The target is an aldolase from Pseudomonadota.

Target sequence: MAQTGSQAQGAKPAGMSDAEWSARIDLAAAHRLADMFGWTNLVYNHITLRVPGESNCFLLKPNDELFNEVTASSLVKLDLDGKVQDGSRSVNVAGFNIHTAVLAARPEINCSIHVHTKAGMAISALDVAVLPLTQGSMRFYNRIAYHDYYGISDKDAERAQIAADIGSMKAMILRNHGLLTCAPGIGEAMMSMKYLIDSCEVQLAVQASGAPLRLPPPDICELAAKQWDNHDKRGNVAEWAALMRMADAFDPTFRR

Starting minibinder sequence: MSDDSTPGGLTPEQRARLQAEERRRMKKRTRKWLRAVEADDEGMSPESRREVIQALKEKLEQLS

The predicted pose of the binder on its target:
Amino acid sequence: MAQTGSQAQGAKPAGMSDAEWSARIDLAAAHRLADMFGWTNLVYNHITLRVPGESNCFLLKPNDELFNEVTASSLVKLDLDGKVQDGSRSVNVAGFNIHTAVLAARPEINCSIHVHTKAGMAISALDVAVLPLTQGSMRFYNRIAYHDYYGISDKDAERAQIAADIGSMKAMILRNHGLLTCAPGIGEAMMSMKYLIDSCEVQLAVQASGAPLRLPPPDICELAAKQWDNHDKRGNVAEWAALMRMADAFDPTFRR
Amino acid sequence: MSDDSTPGGLTPEQRARLQAEERRRMKKRTRKWLRAVEADDEGMSPESRREVIQALKEKLEQLS
């Protein structure tokens, strides 16, 4: 079980698989961590996680909760068409297409994160891409996609355009909007988002100086990016375990 | 001495090179993804697959 002792109080609901309950605990923790990191905007933004064993279903925060109020039991299960599967609780459909486009097009992707951080929004408004300025930024070299702001109201066309733009990537700049990361697992998606936000913060500061930039040669950038690829293949298990300890130390109620 | 007045620290030459490289790589990745979606009959509903193929073809035309 994901938590020891009676302090959990939110025991797994009858009839729910152990795998789904564990995924709910992970996703609730991710919401708490996003709040601790300052990635939130009131009740808005989304982190989604596919339900293990139910490839057409995923979990989403209920509309009326803040990120720091999310618990394993409060998450809502939906199918990829947006139909709620396990109750009548409402969800915020804004930005829904971004996540369902990725999950539907990429069956190997189980976690999708979309945020509006100040630095991320700022970089999303620039002509030039995320630059390989630091070791951490080089992880995105030739590994980040871009999606233009179209103001599209047709949901099917919007989802298809998002799927086309992201392709096989795990990170995307939504121009004039925000950031997206996705991965087979929640640990990789969360670590990728943390590095992407950090990269945007560094780039904004560096470019604000107006000083000439020292960019590494392309073959060095690609080497560094491949080293990150190999690191991420290990599944970010140690990093996720550390993040779970952080969430537990701060407020373990996410396990409820 | 060259007067590099480009905001954000990128010279005009650096910006042009980065944008051209991005466009070339985007075209190459889009072609690769289109071939993969056309060849793979798993992962997407038939309707979603058709829509993604159309979006990819349109993107390639825009990148031409």

All structures and changes in binding described here are computed predictions, not laboratory measurements.

Trial 1 makes Glu42Pro in the starting design, which serves as the first template. Binder Glu42 lies in a loop and has no steady contact with the target. Predicted affinity falls, and the substitution is dropped. The variant cannot be placed confidently on the target, and contacts do not explain the loss.

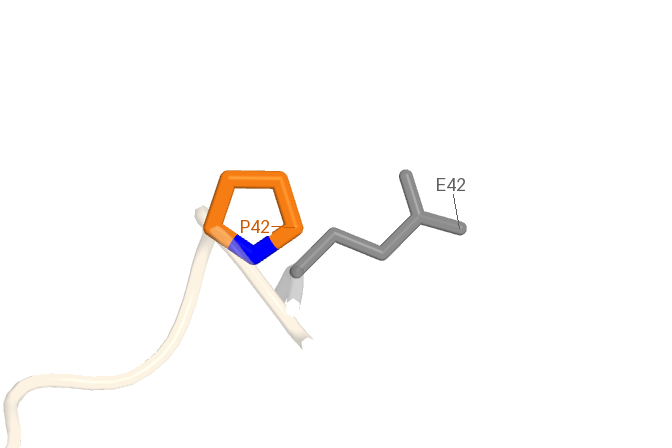
Glu42Pro overlaid on the template's pose, with the old side chain gray and the new one orange; target residues, blue in close-ups, are too distant to appear here. Throughout, dashed lines are the polar contacts of just the one model drawn; the text counts only contacts that most of the models share.

Trial 2, Glu22Met, changes a helix 1 residue that rests against target Tyr146. The calculation disfavors it. No reliable binding arrangement emerges, but methionine could plausibly pack against an aromatic ring too, so the missing carboxylate may be what matters.

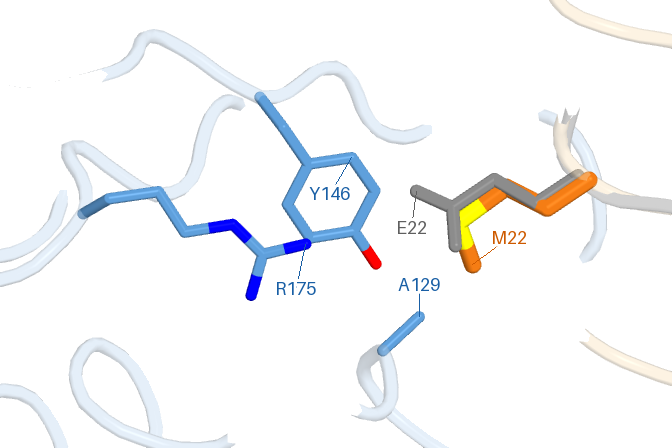
Glu22Met overlaid on the template's pose, with target Ala129, Tyr146 and Arg175.

Trial 3 replaces the same neighbor of target Tyr146 with a small polar residue, Glu22Ser. Predicted binding is weaker, so Glu22 stays. The new contacts are uncertain, but the two variants together suggest that neither length nor polarity alone replaces glutamate.

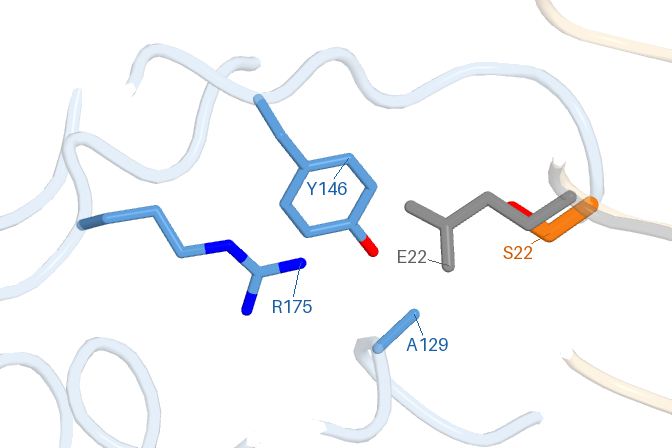
Glu22Ser overlaid on the template's pose, with target Ala129, Tyr146 and Arg175.

In trial 4, Leu18Tyr enlarges a helix 1 residue that grazes target Val128, Leu131 and Leu215. Predicted affinity is essentially unchanged, and the template keeps leucine. The ring's contacts cannot be assigned with confidence; its extra bulk apparently adds little at this hydrophobic patch.

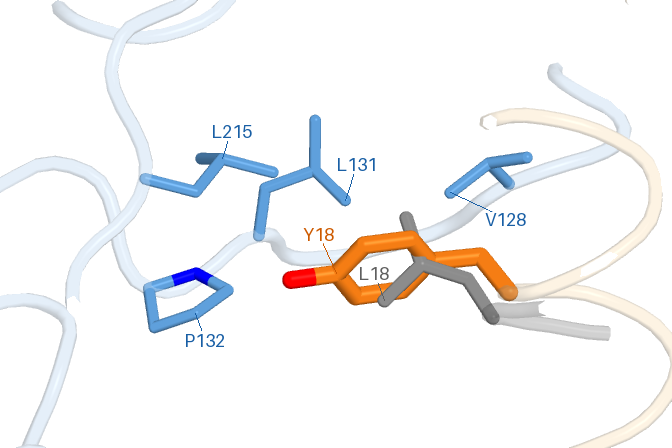
Leu18Tyr with target Val128, Leu131, Pro132 and Leu215.

Trial 5 makes Leu56Tyr in helix 2, where the leucine packs against target Ala164. The substitution is predicted to be harmful. The variant's placement is unclear, though a large ring may fit poorly where the helix lies close to a small alanine.

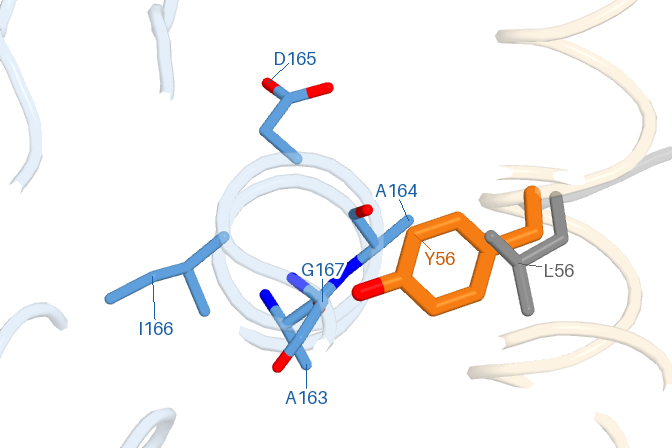
Leu56Tyr overlaid on the template's pose, with target Ala163 through Gly167.

Trial 6, Gln19Met, alters a helix 1 residue in light contact with target Asp127. It is expected to reduce affinity. There are no dependable new contacts to inspect, but an amide may be a better neighbor for a carboxylate than a nonpolar side chain is.

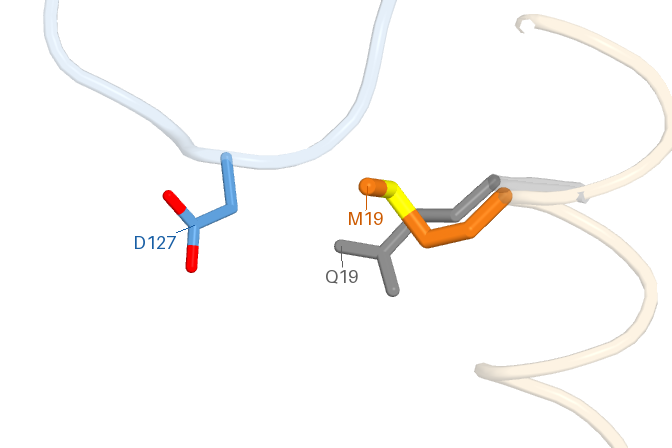
Gln19Met overlaid on the template's pose, with target Asp127.

Trial 7 introduces Lys59Phe in helix 2, where the lysine forms a salt bridge with target Asp165. Predicted affinity falls. The modelled complex is uncertain, but phenylalanine cannot form an ion pair, which likely accounts for the cost.

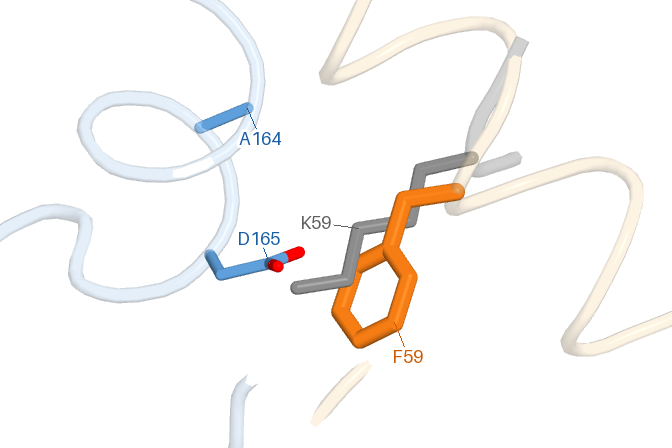
Lys59Phe overlaid on the template's pose, with target Ala164 and Asp165.

In trial 8, Glu21Trp replaces a helix 1 residue that hydrogen-bonds to target Tyr141. The variant is disfavored by the calculation and has no well-defined position on the target. Tryptophan probably sacrifices a good acceptor for the tyrosine hydroxyl while demanding more room.

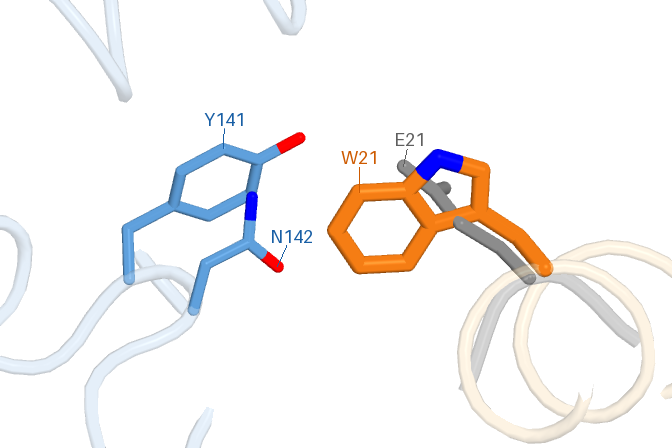
Glu21Trp overlaid on the template's pose, with target Tyr141 and Asn142.

Trial 9 makes Ser48Thr at a helix 2 position with no consistent target contact. Predicted affinity rises, and this variant replaces the starting design as the template. Thr48 also lacks a steady partner here, so direct contacts do not explain the gain.

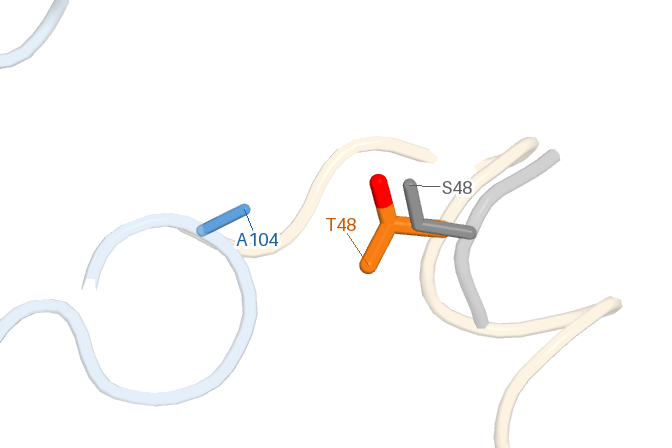
Ser48Thr with target Ala104.

Trial 10, Gly8His, adds a side chain in the binder's N-terminal loop, where the glycine backbone hydrogen-bonds to target Gln207. Predicted binding is much weaker, and glycine is retained. No trustworthy arrangement is found. The loop may need a backbone shape, or a closeness to the target, that glycine permits and histidine does not.

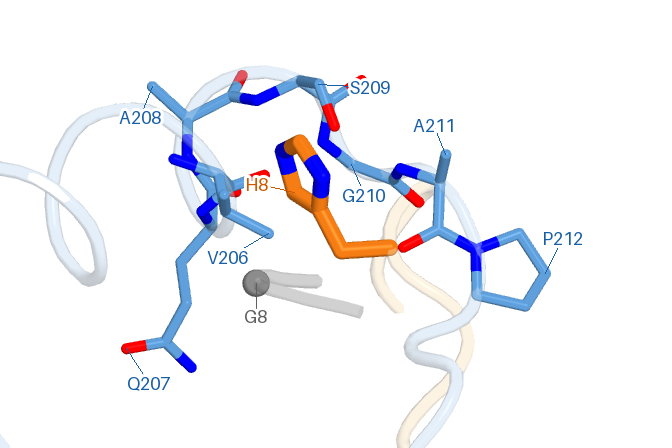
Gly8His overlaid on the template's pose, with target Val206 through Pro212.

Trial 11 makes Arg25Asn in helix 1. The arginine both hydrogen-bonds to and packs against target Tyr141 and Asn142. The substitution is expected to enhance affinity greatly and joins Thr48 in the template. Asn25 keeps just a hydrogen bond to target Asn142. A short amide may serve this site with less crowding, and less loss of side-chain freedom, than a long, charged arginine.

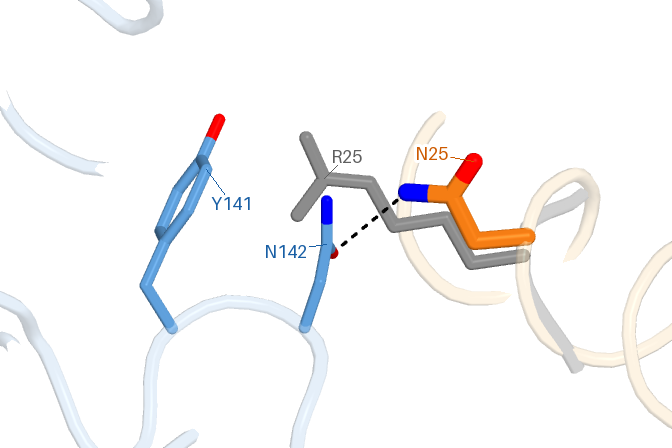
Arg25Asn with target Tyr141 and Asn142.

Trial 12 applies Glu42Pro to the current template, in which the loop glutamate brushes target Pro107. The calculation favors it, and it is carried forward. Pro42 makes no steady target contact, and a salt bridge between binder Glu22 and target Arg175 disappears, so the contacts do not account for the gain. Given trial 1, stiffening this loop may help only once other substitutions have changed how the binder sits.

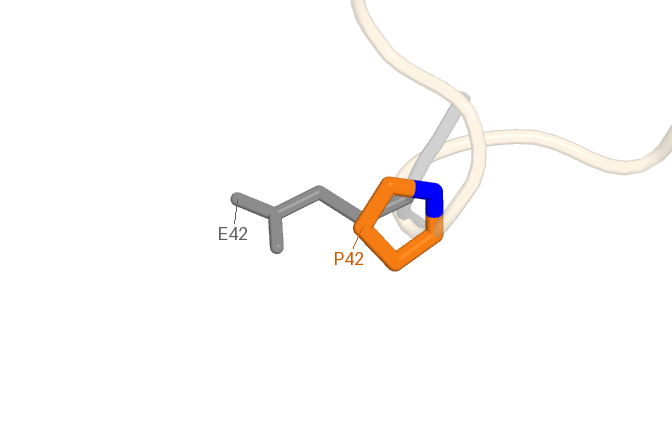
Glu42Pro, with no target residue near enough to draw.

Trial 13, Asn25Arg, restores the original residue where asparagine now packs against target Asn142. Predicted affinity falls, so Asn25 stays. Arginine hydrogen-bonds to target Tyr141 and Asn142 and packs against the latter. However, binder Glu21 loses its hydrogen bond to target Tyr141, and binder Thr48 loses the packing it has by now acquired against target Ala104. The longer side chain may make its own contacts at the expense of the wider fit.

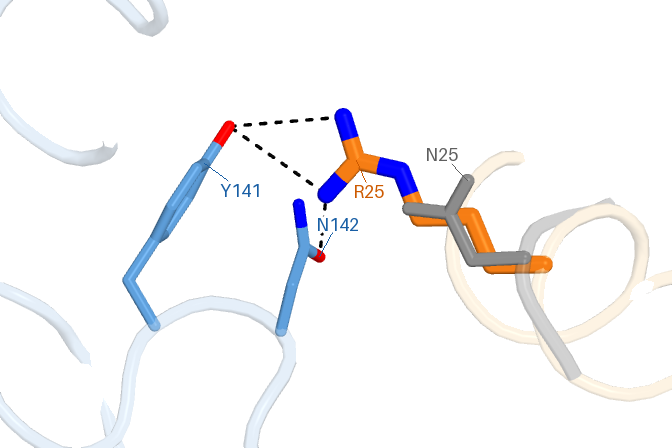
Asn25Arg with target Tyr141 and Asn142.

Trial 14 reverses a charge in helix 1 with Arg29Asp. The arginine hydrogen-bonds to target Asn142 and lies against target Met169. Predicted binding is stronger, and the variant becomes the template. Asp29 keeps the Met169 contact and hydrogen-bonds to both the backbone and side chain of target Ser168. Farther along the helix, binder Arg15 gains a salt bridge with target Asp127, while binder Leu18 and Gln19 settle against target Val128. A short acceptor seems to let the whole helix seat more closely.

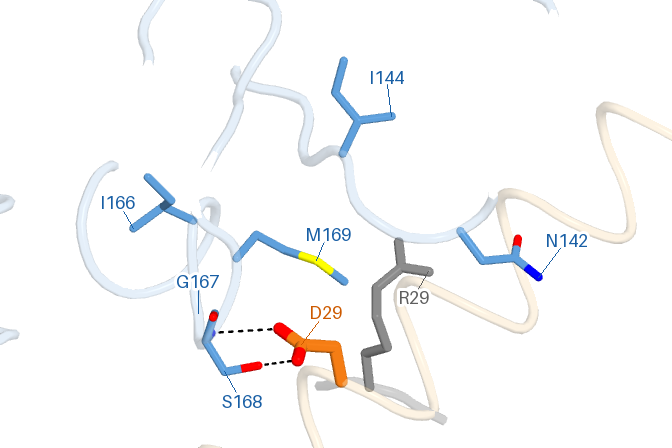
Arg29Asp with target Asn142, Ile144 and Ile166 through Met169.

Trial 15 reverses another helix 1 charge with Arg15Asp, at the residue paired with target Asp127. The substitution is predicted to be harmful and is not kept. Asp15 has no steady target contact, and binder Leu10, Leu18 and Gln19 all lose their packing against target Val128. Exchanging attraction for repulsion probably loosens this end of the binder.

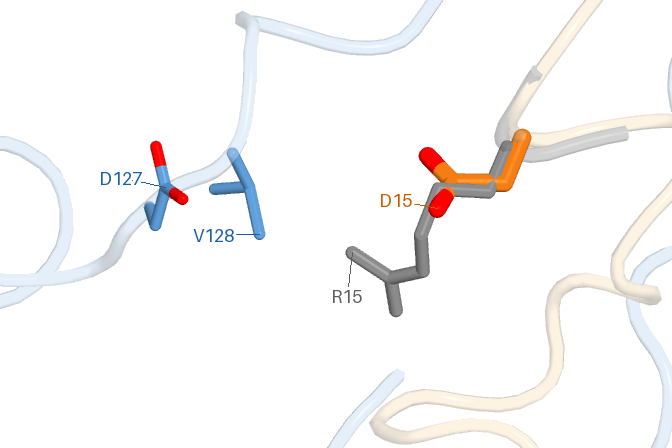
Arg15Asp with target Asp127 and Val128.

The best design overall is that of trial 14, Arg25Asn/Arg29Asp/Glu42Pro/Ser48Thr. Its predicted binding is far stronger than that of the starting design, and its interface is modelled with confidence.

Final sequence: MSDDSTPGGLTPEQRARLQAEERRNMKKDTRKWLRAVEADDPGMSPETRREVIQALKEKLEQLS

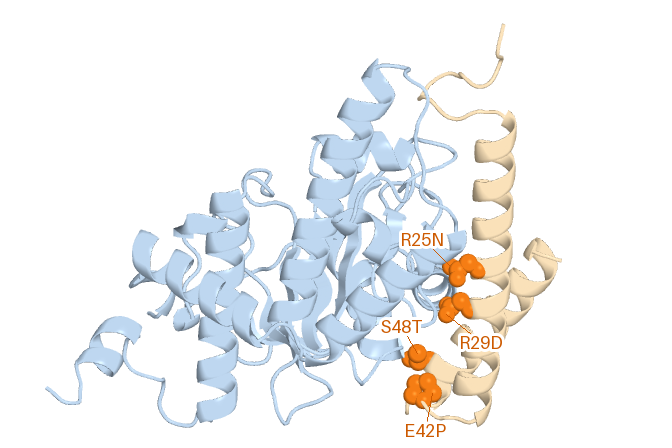
The whole final complex, with the target pale blue, the binder pale orange and the substituted side chains as orange spheres.

Against this target, the predictions favor a binder whose N-terminal loop binds through its backbone, with Gly8 and Gly9 hydrogen-bonding to target Gln207 and Leu213, respectively. Binder Leu10 covers target Val128, Leu131 and Leu213, and binder Leu18 and Gln19 add packing at Val128.

Along helix 1, they favor matched polar partners: a positive residue at 15 for target Asp127, glutamate at 21 for target Tyr141, and glutamate at 22, which in the final complex both rests on target Tyr146 and pairs with target Arg175. Short hydrogen-bonding side chains are preferred at 25 and 29, asparagine for target Asn142 and aspartate for target Ser168. Binder Trp33 lies against target Arg106, Gly167 and Ser168, although its contribution is untested.

In helix 2, the favored residues are threonine at 48 and leucine at 56, against target Ala104 and Ala164, and lysine at 59 for target Asp165. Proline at binder position 42 is favored only in the template that already carries Asn25 and Thr48.

The predictions argue against histidine at binder position 8, aromatic bulk at 21, 56 or 59, methionine at 19, loss of the carboxylate at 22, and a negative charge at 15. They also disfavor arginine at 25 and 29, where a shorter side chain appears to allow a better fit across the rest of the interface.